# A nanobody against a DUF7673 domain-containing protein

The target is a DUF7673 domain-containing protein from Pseudomonadota.

Target sequence: MQMTPRQSAAYRYLLNHALVHLTDTARAAGAILLNSYNDELPNTEFKIGRFRHFDSINRANVLTYLDWLGSAPGLYPPSSDMDKLKRAWMERGWF

Starting nanobody, numbered sequentially along the chain: QVQLVESGGGLVQAGDSLRLSCAASGRTDSILEMGWFRQAPGKERERVASIAIANGATDYADSVKGRFTISRDNAKRTLYLQMNTLKPEDTAVYYCAAVVVSYHLYWGQGTQVTVSS

All structures and changes in binding described here come from computation, and none has been measured at the bench.

## The CDR loops facing the target's V20, H21 and E91

A52F is predicted to be strongly deleterious relative to the starting design, which serves as the parent. In CDR2, A52 only grazes the target's H21. Phenylalanine may be too bulky in these surroundings, but the variant has no reliable docked structure to confirm that.

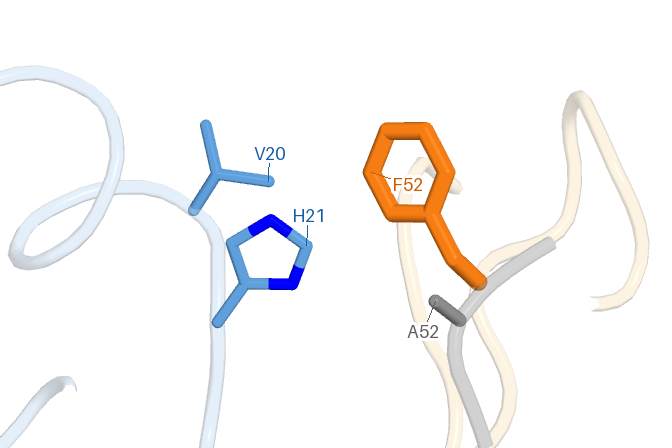
A52F near the target's V20 and H21, with the old side chain gray, the new one orange and target residues blue. These views use one predicted model apiece and draw its polar contacts as dashes; the description keeps to bonds found in a majority of the models.

With L105R, computed binding goes down sharply. L105 in CDR3 rests against the target's E91 and R92 and hydrogen-bonds to E91 through its backbone. The variant cannot be placed with confidence; arginine may be a poor fit because it brings positive charge near the target's R92.

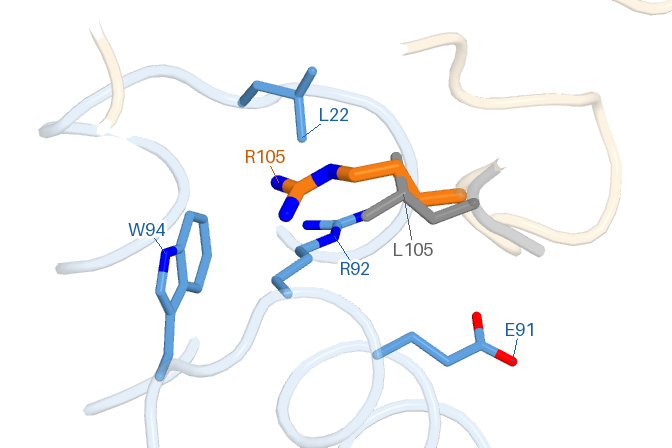
L105R, overlaid on the parent's pose, with the target's L22, E91, R92 and W94.

E33H+D59P+Y103F is expected to hurt badly. In the parent, E33 hydrogen-bonds to the target's H21 and the backbone of L22, D59 touches the target's T23, and Y103 lies against its L19 and V20. With these changed together and no dependable pose, no single substitution can be blamed.

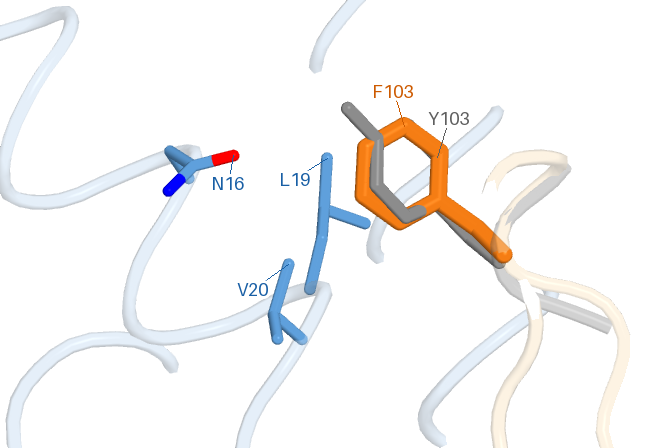
Y103F, overlaid on the parent's pose, with the target's N16, L19 and V20.

H104D makes the modelled interaction weaker. H104 hydrogen-bonds to the target's R87 and E91. Aspartate could pair with R87, but repulsion from E91 may outweigh that attraction; the variant's placement is too uncertain to tell.

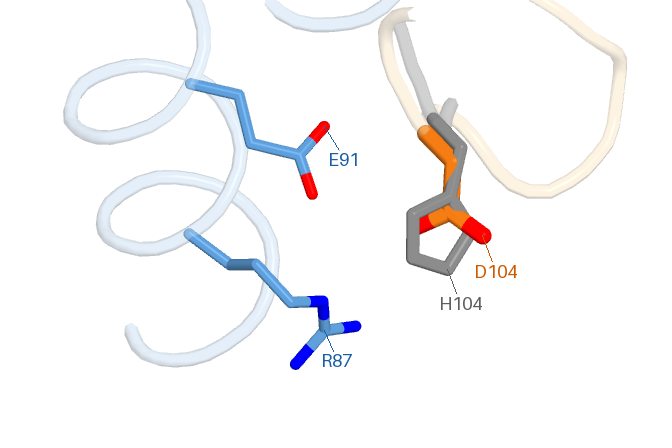
H104D beside the target's R87 and E91.

## Around the target's 20–24 segment and R87

E33S is predicted to stabilize the complex greatly, and this variant becomes the parent. Glutamate's contacts with the target's H21 and L22 give way to a serine hydrogen bond with the backbone of V20, while the binder's S50 now rests against the target's L22. A short polar side chain probably lets this segment settle closer without burying a charge.

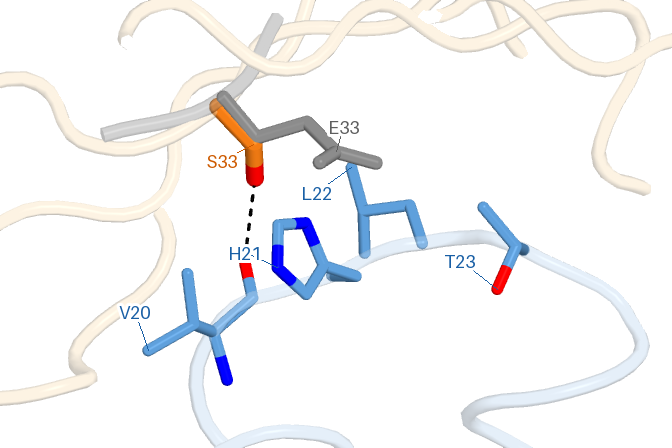
E33S with the target's V20, H21, L22 and T23.

H104R is predicted to be neutral and is not kept. Arginine replaces histidine's hydrogen bonds with a salt bridge to the target's E91, but sits close to the positively charged R87. The binder's S102 also loses its backbone hydrogen bond to that residue. Gains and costs seem to cancel.

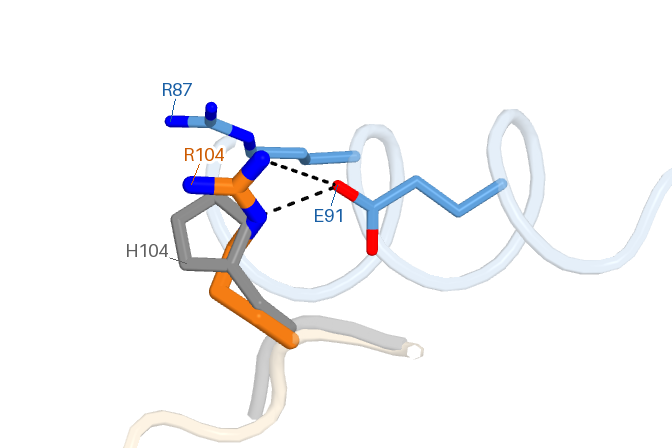
H104R beside the target's R87 and E91.

For D59E+V99A+Y103F, computed binding falls steeply. The parent's D59 contacts the target's T23 and the backbone of D24, while V99 and Y103 together cover the target's L19, V20 and L22. Alanine would thin this hydrophobic cover, but without a trustworthy pose or separate variants, the cause stays open.

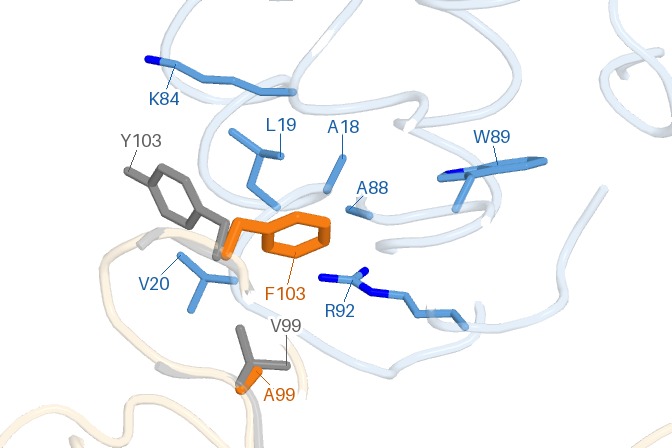
Y103F and V99A, overlaid on the parent's pose, with target residues including L19, V20, A88 and R92.

The modelled interaction gets much weaker with S33D+S50P+L105F. D33 trades the hydrogen bond to the target's V20 backbone for one to L22. P50 still touches the target's L22 but cannot donate serine's hydrogen bond, and the binder's R47 loses its hold on L22 and T23. F105 keeps leucine's contacts, which points toward the other substitutions without proving their role.

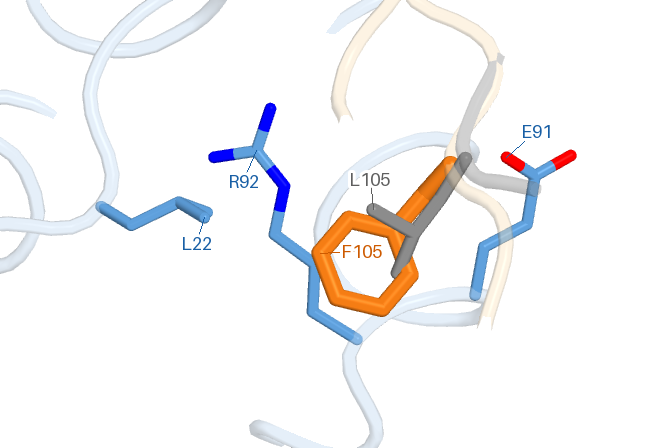
L105F with the target's L22, E91 and R92.

S33F+S50T+D59G is expected to hurt severely. The parent's S33 and S50 hydrogen-bond to the target's backbone at V20 and L22, and D59 adjoins its T23. Phenylalanine removes a hydroxyl, threonine adds a branch and glycine removes a side chain. No convincing complex emerges, and any of these changes could be responsible.

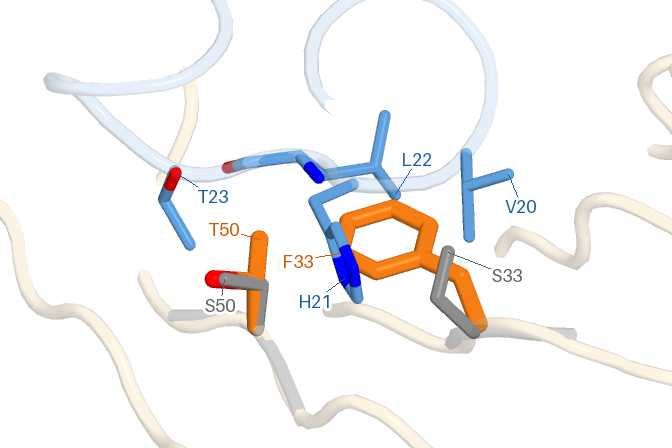
S33F and S50T, overlaid on the parent's pose, with the target's V20, H21, L22 and T23.

## CDR3 and CDR2 along the target's helices

L105A is predicted to destabilize the complex considerably. In this parent, leucine reaches the target's L22 as well as E91 and R92. Alanine could still form the backbone hydrogen bond, so the lost hydrophobic bulk is the likelier cause, although the variant's pose is unresolved.

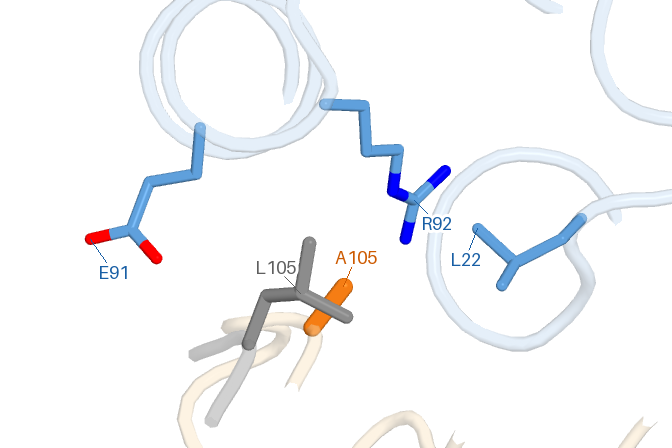
L105A with the target's L22, E91 and R92.

Y103I sends computed binding far down. Tyrosine spans the target's L19 and V20, whereas isoleucine reaches only L19. The binder's S102 and H104 also lose contacts with the target's R87. The broad ring may both cover the hydrophobic patch and hold CDR3 in position.

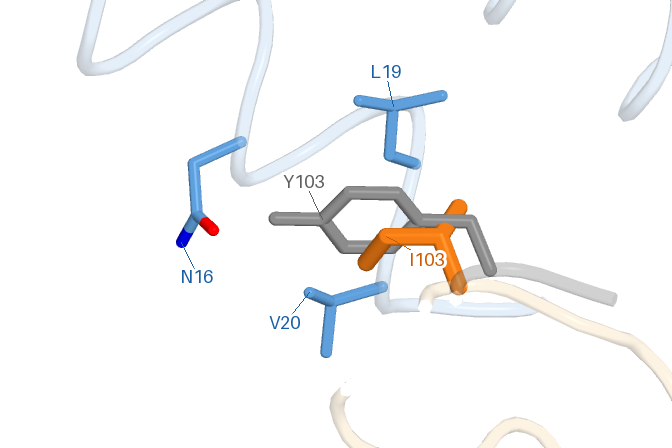
Y103I with the target's N16, L19 and V20.

A52F+A57S+H104R is predicted to be beneficial and becomes the parent. F52 lies against the target's V20 and H21, where alanine scarcely reached, and the binder's S33 gains contact with the target's L22. Position 57 has no consistent target contact before or after, and R104 again forms a salt bridge with the target's E91.

The new ring is a plausible contributor, though it is not isolated here. A52F was strongly deleterious in the prediction with E33 present, so the smaller S33 may make room for it. A substitution's effect can depend on its neighbours.

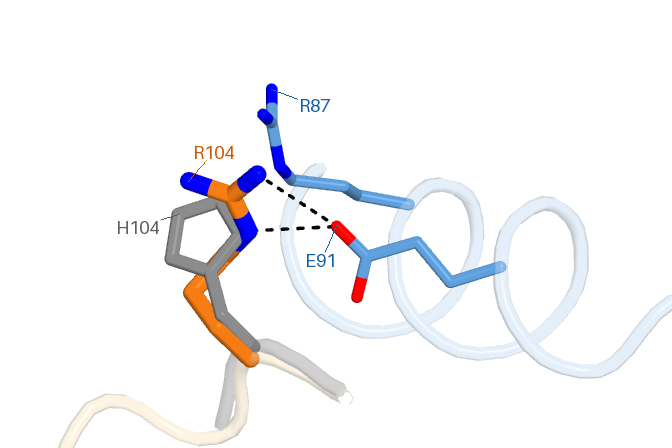
H104R with the target's R87 and E91.

M34F+D59Y+Y103F is predicted to be highly deleterious. In the parent, M34 just brushes the target's L22, D59 sits by its T23 and D24, and Y103 covers its L19 and V20. The new rings at 34 and 59 may crowd their surroundings, but no credible pose is found. Y103F has appeared only in combinations, so the value of the tyrosine hydroxyl remains unknown.

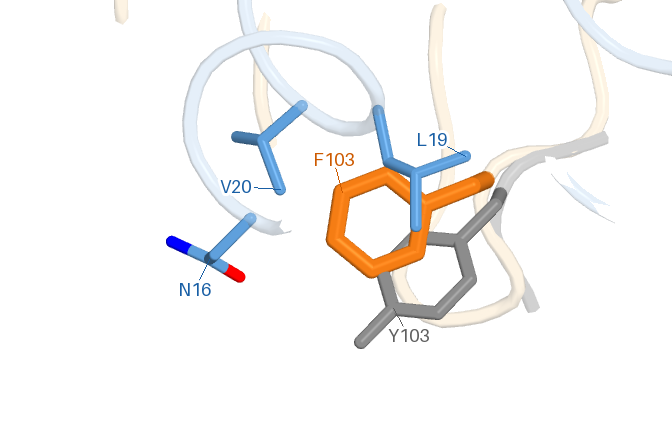
Y103F, overlaid on the parent's pose, with the target's N16, L19 and V20.

## Binder positions 104, 105 and 33

With L105W, the modelled interaction gets far weaker. Leucine fits against the target's E91 and R92, and tryptophan's double ring may exceed the available space. This remains an inference, since the variant does not dock reliably.

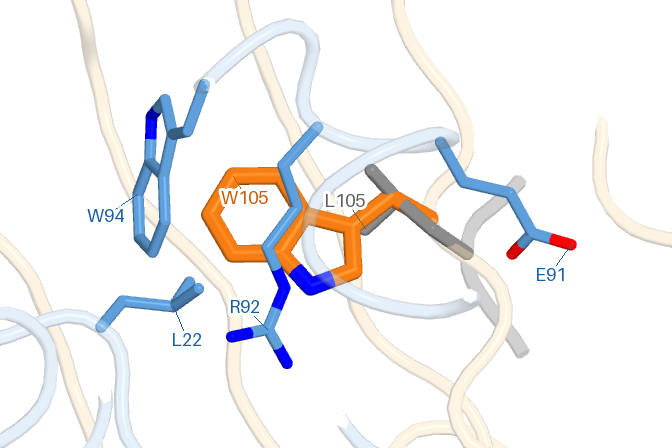
L105W with the target's L22, E91, R92 and W94.

The reversion R104H leaves computed binding essentially unchanged, so the parent keeps R104. Histidine exchanges the salt bridge to the target's E91 for hydrogen bonds to R87 and E91. This suggests that the parent's earlier gain came from A52F, A57S or both.

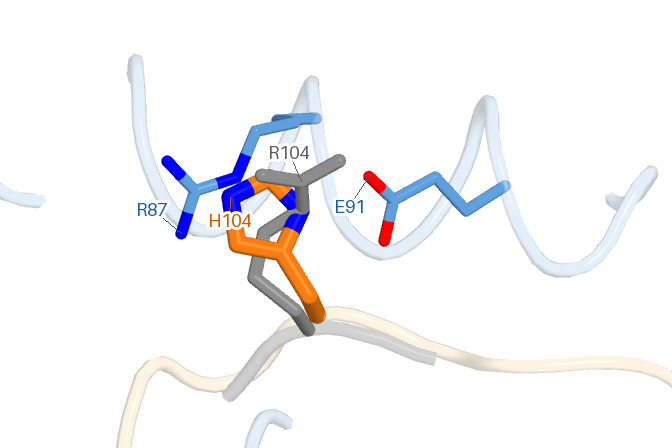
R104H beside the target's R87 and E91.

L105I is expected to help and is carried forward. Isoleucine keeps the backbone hydrogen bond to the target's E91 and the contacts with E91 and R92. The binder's W107 now reaches the target's R92, and D59 no longer sits near the like-charged D24, although R47 loses some contact with the target's L22. Branching closer to the backbone may adjust the fit while preserving hydrophobic volume.

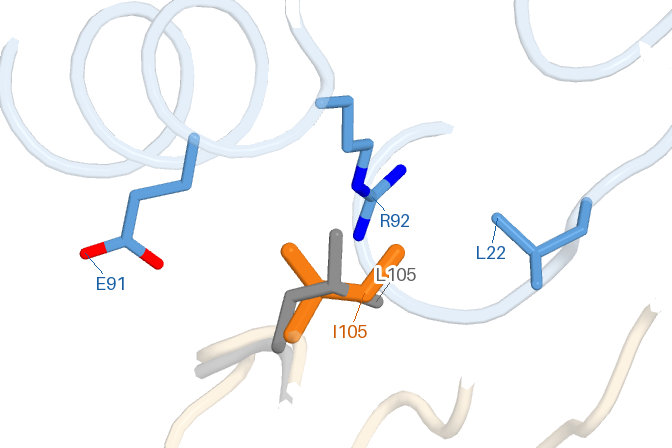
L105I with the target's L22, E91 and R92.

S33T is predicted to destabilize the complex substantially, and the parent stays. Serine hydrogen-bonds to the target's V20 backbone and touches L22. Threonine retains the hydroxyl, so its extra methyl group may be too much for a tight site, though no well-defined pose is available to check.

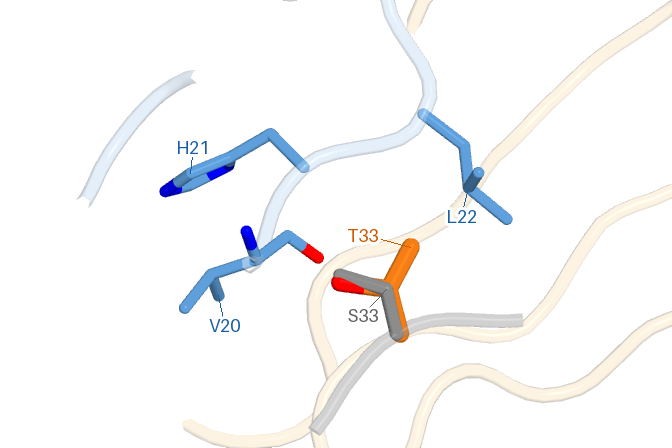
S33T, overlaid on the parent's pose, with the target's V20, H21 and L22.

## What the target wants from a binder

The best design carries E33S+A52F+A57S+H104R+L105I. It has a confidently modelled interface and is predicted to bind far more strongly than the starting nanobody.

Final sequence: QVQLVESGGGLVQAGDSLRLSCAASGRTDSILSMGWFRQAPGKERERVASIFIANGSTDYADSVKGRFTISRDNAKRTLYLQMNTLKPEDTAVYYCAAVVVSYRIYWGQGTQVTVSS

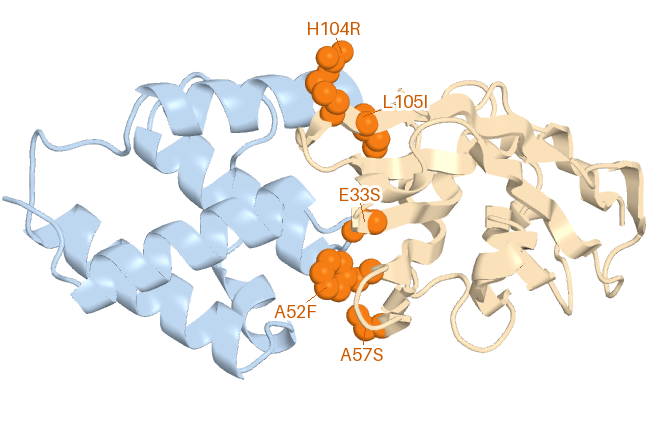
The final complex, with the target pale blue, the binder pale orange and side chains that differ from the start as orange spheres.

The predictions favor hydrophobic cover for the target's L19, V20 and L22, supplied by the binder's L32, F37, F52, V99 and Y103. Position 103 does better with tyrosine than isoleucine, and phenylalanine at 52 appears in an improved design only alongside S33. The target's backbone at V20 and L22 takes hydrogen bonds from the binder's S33 and S50, with serine the best residue tried at 33. The framework residue R47 also bonds to the target's L22 backbone and pairs with its D24.

At the target's R87, E91 and R92, the predictions favor histidine or arginine at binder position 104 and a medium-sized aliphatic residue at 105, with isoleucine ahead of leucine and W107 adding contact alongside. They argue against aspartate at 104, against alanine, arginine or tryptophan at 105, and against enlarging the serine at 33, even by a methyl group.